The target is the archaeal mRNA interferase RelE/StbE.

Target sequence: MSYSLFISSECKKEIKKLTRKNVQLENILEKKIKDILENPTRFKPLRNELAGHYRVHIMTSFVLIFTVDLEERTVSLVHFSHHDDAYKR

Starting nanobody, numbered sequentially along the chain: QVQLVESGGGLVQAGDSLRLSCAASGLTLDDYGTGWFRQAPGREREFVASILTESSIIYGTDSVKGRFAISRDNAKNTMYLQMNSLKPEDTAVYYCAAYDFNRPRPRYIYWGQGTQVTVSS

Backbone model:
Amino acid sequence: MSYSLFISSECKKEIKKLTRKNVQLENILEKKIKDILENPTRFKPLRNELAGHYRVHIMTSFVLIFTVDLEERTVSLVHFSHHDDAYKR
Amino acid sequence: QVQLVESGGGLVQAGDSLRLSCAASGLTLDDYGTGWFRQAPGREREFVASILTESSIIYGTDSVKGRFAISRDNAKNTMYLQMNSLKPEDTAVYYCAAYDFNRPRPRYIYWGQGTQVTVSS
């Protein structure tokens, strides 16, 4: 049973911007997304106004936010940012 | 009117290669999220691959990683799936699909008719 990947237009722009000159970040992000698709529910969900969202760290400096739709079997990438900017949402 | 049309399927031997094409009209593929799916008889449709960036692909299963590659030709408004080292378990109907970034709930809403790939041992 596999999950398909959805990337919001906003998150696509953020990924393109942050990985353009950083091949290591792109490779690590790619591997993390693969891990998420294999078993998205093993990640720790956020609380409060971001309830239902999931957060993972990429390297020490970046945060990826995603949601999971169990009915559609879709992982949606919502936000990708430097760690300091992730909490301003 | 949006239309996605797959082509390039066929009957091949194990170890062979095929290149599938997905020609789009009524939308510009670069402006949509896109992906390839496949469905073998008696099985659920499964996600095969999607483009993450111009240089990175997300695969739905490890069994196709390293053998399949997705690419796009924006001038032809066409997406491709290059399938190498084909195995009998790759036998399926292959679909290209697209989703609208602006939908409230993300889902693939445009689908091609499918193209049959059959790999004999």

All structures and binding effects described here were computed rather than measured.

## Design 1: L52I and I58F

The CDR2 mutations L52I and I58F were predicted to destabilize the complex severely, so the starting nanobody was kept. Its Leu52 had rested against target Ile33, and its Ile58 against target Leu5, Glu30 and Ile33. The mutant could not be placed reliably, leaving no new contacts to inspect. Both replacements were hydrophobic, which suggests that shape mattered at one or both positions.

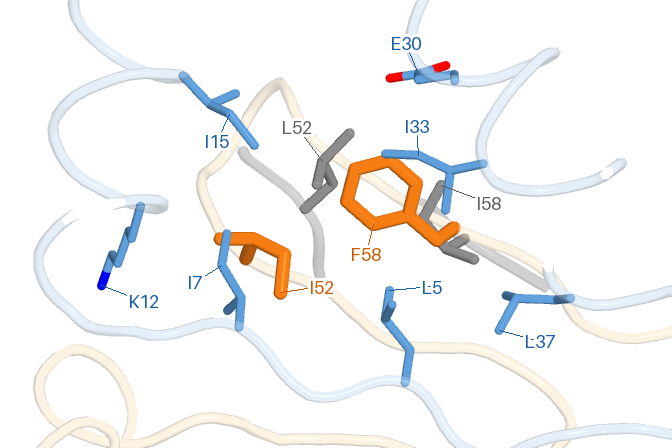
L52I and I58F near target Leu5, Ile15, Glu30 and Ile33, with old side chains gray, new ones orange and target residues blue. In every panel, a dashed line is a polar contact in that particular model; the discussion ignores those that don't recur across predictions.

## Design 2: S55K and R103P

With S55K in CDR2 and R103P in CDR3, predicted binding improved. Ser55 had hydrogen-bonded to target Glu26, whereas Lys55 found no lasting partner. Arg103 had made no persistent contact, but Pro103 lay against target Phe6. Proline offers a nonpolar ring and restricts loop motion, either of which may have outweighed the lost bond. Both mutations were carried forward.

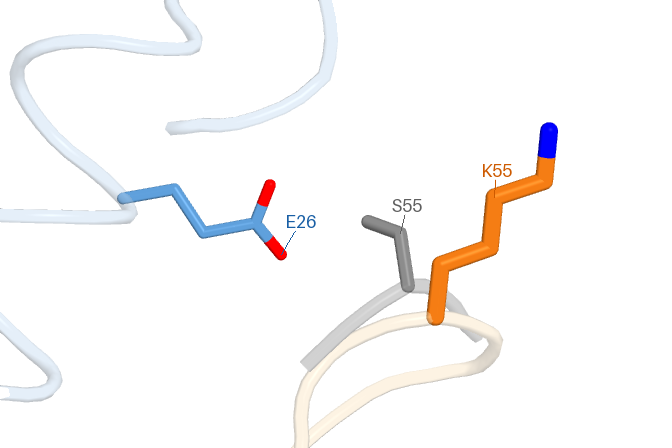
S55K beside target Glu26.

## Design 3: F101E and N102D

Computed binding went up when F101E and N102D were added in CDR3. Phe101 had touched target Ser9 and Lys12. Glu101 instead lay along target Phe6, Ile7 and Ser8, with a backbone-to-backbone hydrogen bond to Ser9 and a hydrogen bond to Ser76. Asp102 lost the bond that Asn102 had made to target Ser9, while binder Arg107 gained contacts with target Phe6 and Ser76. A closer fit along the target's strand may explain the gain. This became the best design so far.

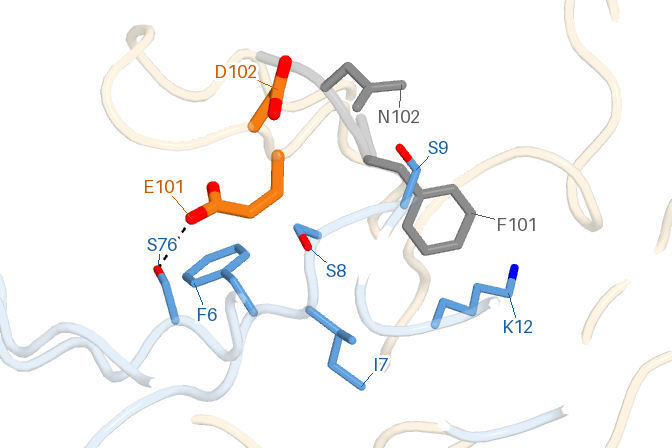
F101E and N102D with target Phe6, Ile7, Ser8, Ser9, Lys12 and Ser76.

## Design 4: Y32W and I109F

The calculation strongly disfavored Y32W in CDR1 paired with I109F in CDR3, and the pair was dropped. Trp32 kept the backbone hydrogen bond that Tyr32 had made to target Lys12, and Phe109, like Ile109, touched target Phe6. Binder Glu101, however, lost its packing against target Phe6 and Ile7. The larger ring at 109 may have crowded the loop, though its effect was not isolated.

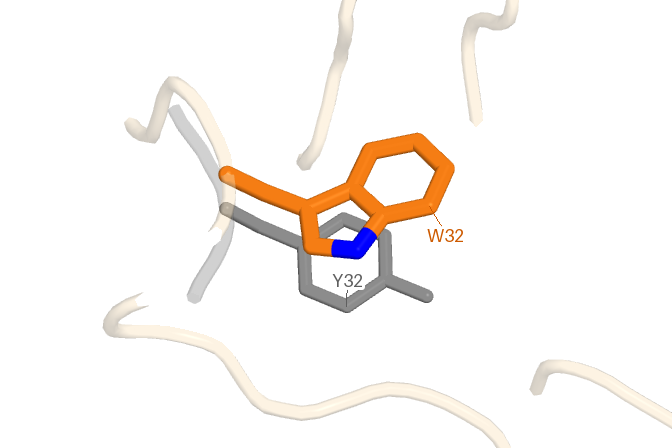
Y32W, with no target residue near enough to be drawn.

## Design 5: Y32W, E101D and Y108R

Together, Y32W in CDR1 and E101D and Y108R in CDR3 were predicted to stabilize the complex, giving a new best design so far. Like Glu101, the shorter Asp101 contacted target Phe6 and Ser76, but its backbone bonded to target Ile7 and Ser8 instead of Ser9. Binder Asp100 now hydrogen-bonded to target Ser9, and binder Asp102 met target Ser8. Position 32 kept its backbone bond, and neither Tyr108 nor Arg108 engaged the target consistently. The rearranged CDR3 bonding is a plausible cause, but no single mutation can take the credit.

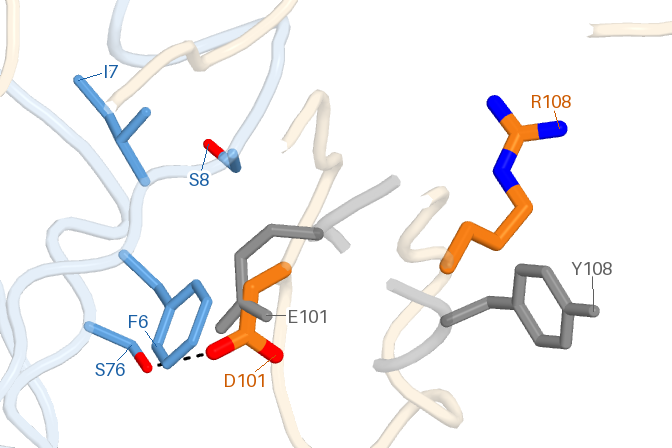
E101D and Y108R with target Phe6, Ile7, Ser8 and Ser76.

## Design 6: T53I and D101E

Predicted binding was greatly reduced by T53I in CDR2 combined with the CDR3 reversion D101E. Ile53 touched target Ile15, Lys16 and Glu26 but, lacking a hydroxyl, lost threonine's hydrogen bond to Glu26. Glu101 still bonded to target Ser76 but gave up the backbone pairing with target Ile7 and Ser8. Added nonpolar contact apparently did not repay the polar losses. Design 5 remained the best design so far.

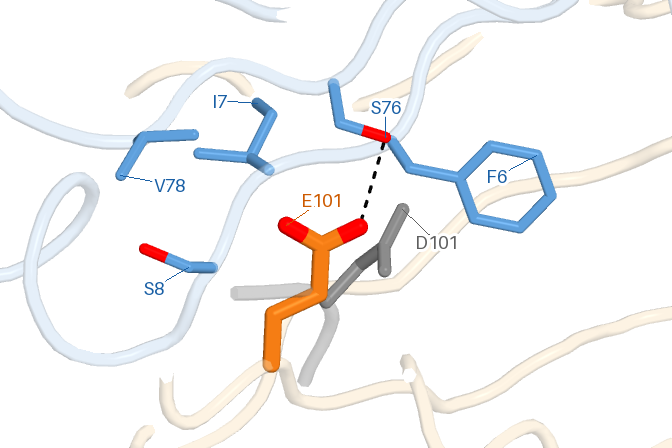
D101E with target Phe6, Ile7, Ser8, Ser76 and Val78.

## Design 7: D31E and I109N

D31E in CDR1 and I109N in CDR3 were expected to hurt considerably and were not kept. Position 31 only grazed the target with either acid. Ile109 had leaned on target Phe6, whereas Asn109 made no stable contact, and binder Asp101 lost its contacts with target Phe6 and Ser76. A polar amide was probably a poor substitute for a hydrocarbon beside that aromatic ring.

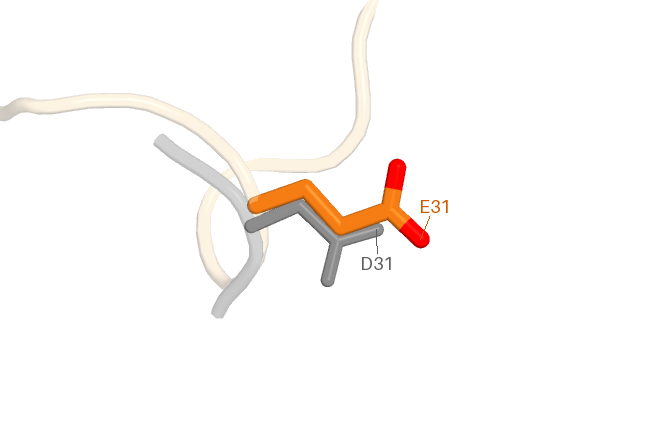
D31E, with no target residue close enough to appear.

## Design 8: I57Y and Y99Q

Computed binding fell sharply with I57Y in CDR2 and Y99Q in CDR3, and both were discarded. Position 57 stayed at the fringe of target Glu30. Tyr99 had covered target Phe6 and Ile7; Gln99 kept Phe6 and hydrogen-bonded to target Ser76, but left Ile7. The lost aromatic surface may have cost more than was recovered, even with a new salt bridge from binder Glu54 to target Lys16.

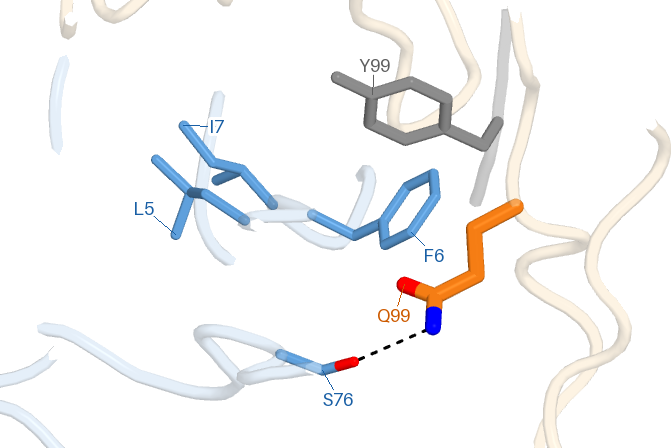
Y99Q with target Leu5, Phe6, Ile7 and Ser76.

## Design 9: I58L and D100S

Combining I58L in CDR2 with D100S in CDR3 was predicted to destabilize the complex substantially. Leu58 reached the same target residues as Ile58, namely Leu5, Glu30 and Ile33. Asp100 had hydrogen-bonded to both the backbone and side chain of target Ser9, while Ser100 had no regular partner. Binder Asp101 and Asp102 also lost contacts, suggesting a disturbance that spread along the loop. Neither mutation was retained.

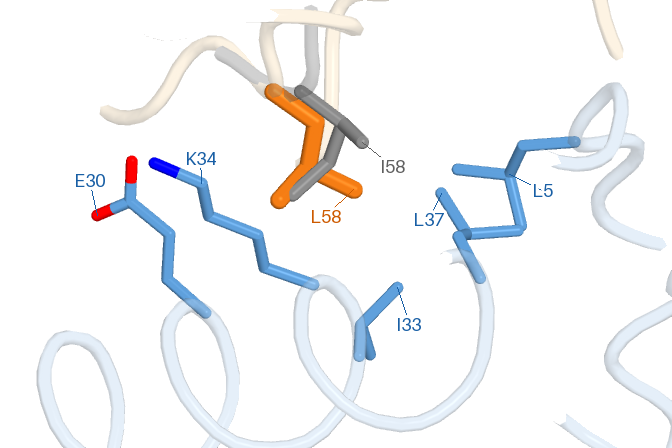
I58L among target Leu5, Glu30, Ile33, Lys34 and Leu37.

## Design 10: W32Y and R107K

The CDR1 reversion W32Y and the CDR3 mutation R107K left predicted binding essentially unchanged, so Design 5 stayed in place. Tyr32 preserved the backbone bond to target Lys12, while Lys107 lost arginine's contact with target Phe6. Binder Asp100 also lost its hydrogen bonds to target Ser9, and binder Asp101 its contact with Phe6. The contacts do not explain this tolerance, which cautions against blaming those same losses alone in other designs.

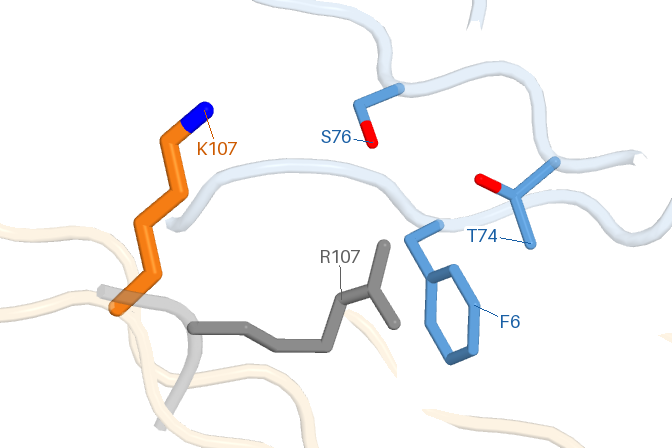
R107K near target Phe6, Thr74 and Ser76.

## Design 11: S56T and D101S

S56T in CDR2 and D101S in CDR3 were disfavored by the calculation and set aside. Ser56 had hydrogen-bonded to target Glu30; Thr56 touched it but bonded to target Glu26 instead. Ser101 merely brushed target Ser8, giving up aspartate's backbone pairing and its contacts with target Phe6 and Ser76. Even backbone bonds can depend on a side chain, perhaps here because aspartate held the loop in position.

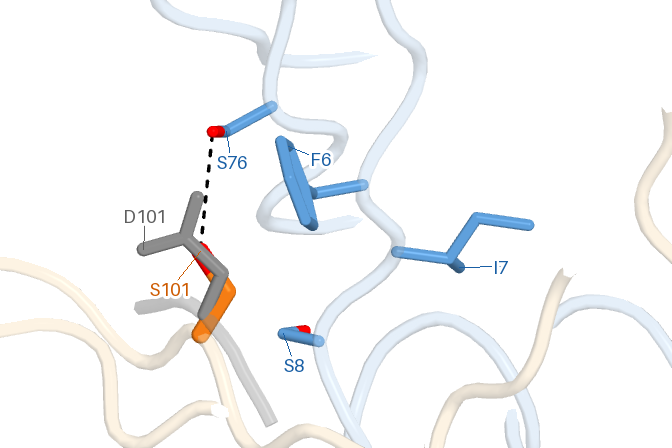
D101S with target Phe6, Ile7, Ser8 and Ser76.

## Design 12: S50Q and S56N

Two CDR2 mutations, S50Q and S56N, sent computed binding far down and were not adopted. Ser50 had made no sustained contact, whereas Gln50 reached target Leu5 and Ile7 and hydrogen-bonded to the Leu5 backbone. Asn56 preserved serine's bond to target Glu30. Elsewhere, binder Asp30 and Asp100 lost their hydrogen bonds to target Lys12 and Ser9, respectively. The larger side chains may have gained local contacts at the expense of the overall fit.

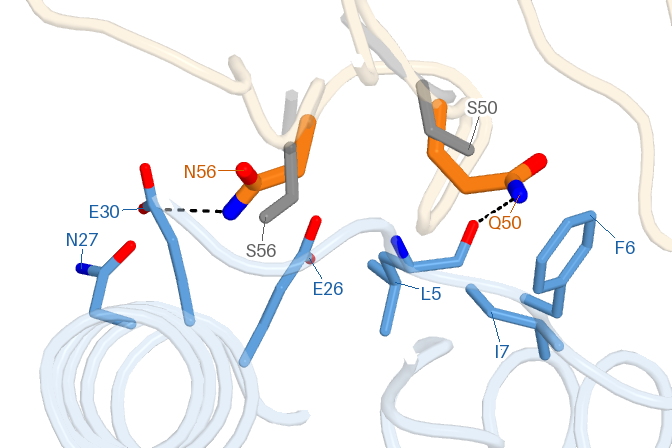
S50Q and S56N with target Leu5, Ile7, Glu26 and Glu30.

## Design 13: L29T and D102R

With L29T in CDR1 and D102R in CDR3, predicted binding was much reduced. Leu29 had made a backbone hydrogen bond to target Lys12 and Asp102 had sat against target Ser8, but their replacements only skimmed the surface near target Ser9. The nanobody shifted on the target, and its Asp30 and Asp100 lost hydrogen bonds too. Either the smaller residue at 29 or the longer, oppositely charged one at 102 could have caused the shift. Both were dropped.

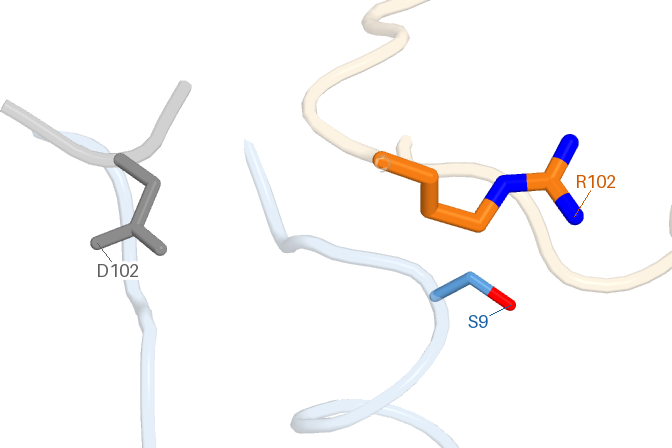
D102R near target Ser9, with the old binder laid onto the new pose.

## Design 14: T34Y and T53I

T34Y in CDR1 with T53I in CDR2 was heavily disfavored by the calculation and was not kept. Position 34 hardly reached target Lys12 before or after. Ile53 rested against target Ile15 and Glu26, again without threonine's hydrogen bond. Both designs containing T53I fared poorly, suggesting that the Glu26 carboxylate prefers a hydroxyl partner here, although each carried a second mutation.

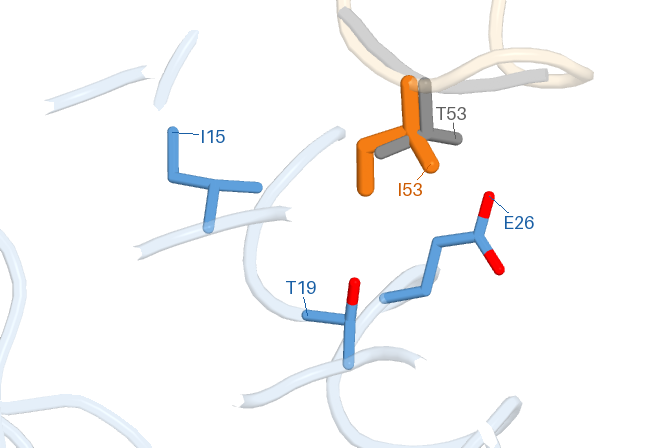
T53I with target Ile15, Thr19 and Glu26.

## Design 15: K55Q and D100T

A large drop in computed binding followed K55Q in CDR2 and D100T in CDR3, leaving Design 5 the best design so far. Position 55 remained marginal to target Glu26. Thr100 lost aspartate's hold on target Ser9. Binder Asp102 took over the Ser9 hydrogen bonds but left target Ser8, and binder Pro103 lost contact with target Thr67 and Ser76. The loop seemingly rebuilt those bonds at a cost to its packing.

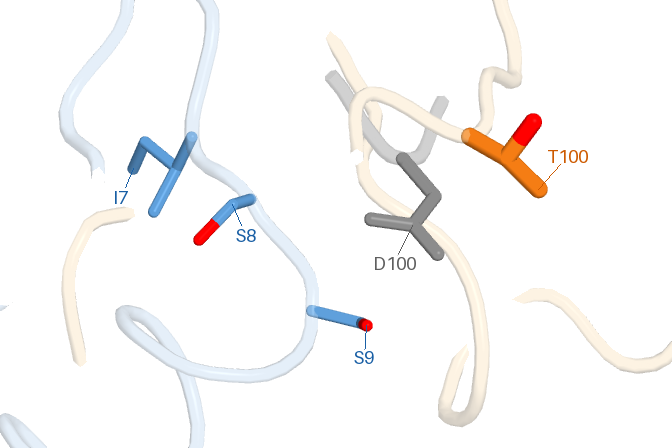
D100T beside target Ile7, Ser8 and Ser9.

## Design 16: W32Y and Y99Q

Pairing W32Y in CDR1 with Y99Q in CDR3 was expected to hurt, and neither was carried forward. Tyr32 kept the backbone bond to target Lys12 and added contact with target Ser9. Gln99 still touched target Phe6 but exchanged tyrosine's packing against target Ile7 for a hydrogen bond to its backbone. Because W32Y had been tolerated in Design 10, losing the ring at 99 is the likelier cause.

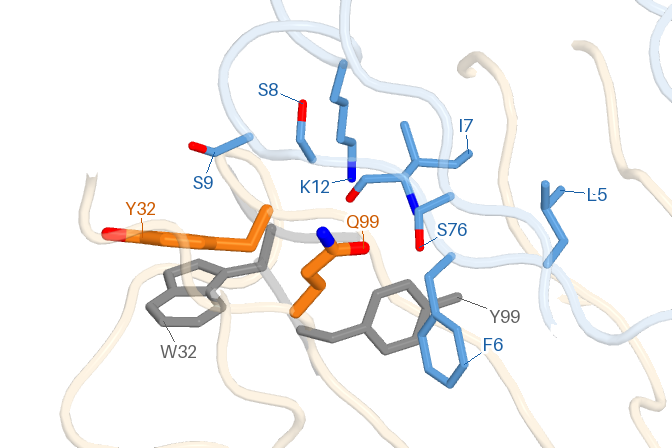
Y99Q and W32Y with target Phe6, Ile7, Ser9 and Lys12.

## Design 17: T34W and D102W

T34W in CDR1 and D102W in CDR3 were predicted to destabilize the complex greatly and were discarded. Thr34 had lain just within reach of target Lys12, and Asp102 against target Ser8. No trustworthy binding arrangement emerged for the mutant, so crowding by the bulky indole rings is only a possible explanation.

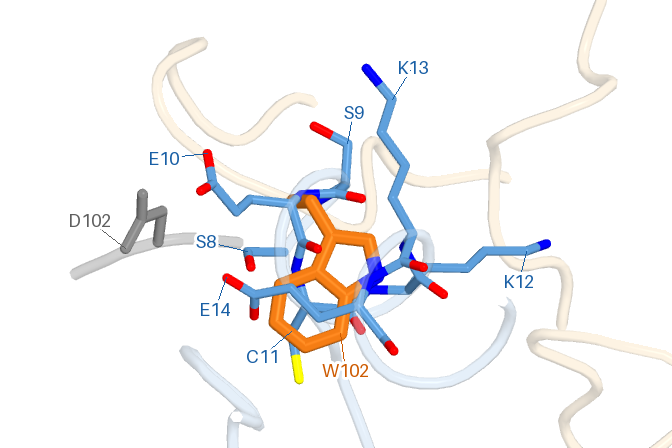
D102W near target Ser8, Ser9, Glu10 and Lys12, with the variant laid onto the earlier design's pose.

## The resulting nanobody

Design 5 was the best overall, with predicted binding greatly improved over the start. It carried Y32W, S55K, F101D, N102D, R103P and Y108R, and its interface was modelled with confidence.

Final sequence: QVQLVESGGGLVQAGDSLRLSCAASGLTLDDWGTGWFRQAPGREREFVASILTEKSIIYGTDSVKGRFAISRDNAKNTMYLQMNSLKPEDTAVYYCAAYDDDPPRPRRIYWGQGTQVTVSS

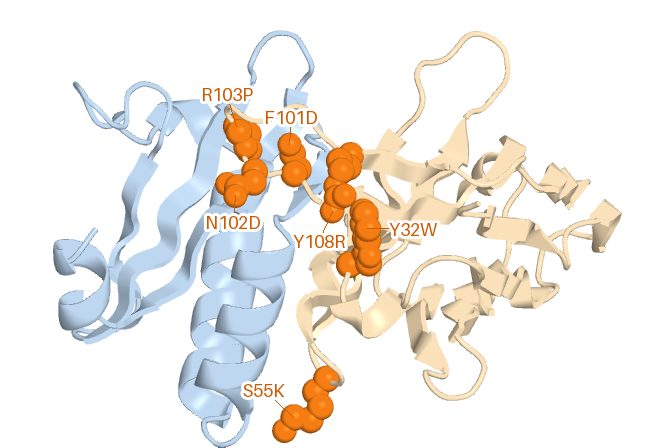
The whole final complex, with the target pale blue, the binder pale orange and side chains that differ from the start as orange spheres.

The predictions favored a CDR3 fitted closely along the target from Phe6 to Ser9. On the binder, that meant aromatic Tyr99 over target Phe6 and Ile7, aliphatic Ile109 against Phe6, and short acidic side chains at 100 to 102. Of these, Asp101 paired with the target backbone and bonded to target Ser76, while the compact Pro103 that followed them met target Thr67 and Ser76.

Against the target's helices, the predictions favored aliphatic Leu52 and Ile58 around target Ile33, and the small hydroxyl residues Thr53 and Ser56 facing target Glu26 and Glu30. CDR1 held target Lys12 through its backbone, and position 32 appeared to accept either tyrosine or tryptophan. In the binder's framework, Phe37 and Phe47 covered the target strand and Glu44 formed a salt bridge with target Arg73, though none of these was varied.

Because mutations were always made in groups, advice on single positions remains an inference. With that limit, the predictions argue against bulky residues at binder positions 34 and 102, reshaping 52 and 58, removing the hydroxyl at 53 or the ring at 99, and replacing Asp100, Asp101 or Ile109. They favor side chains that preserve the fit of the surrounding loops over those that simply add a local contact.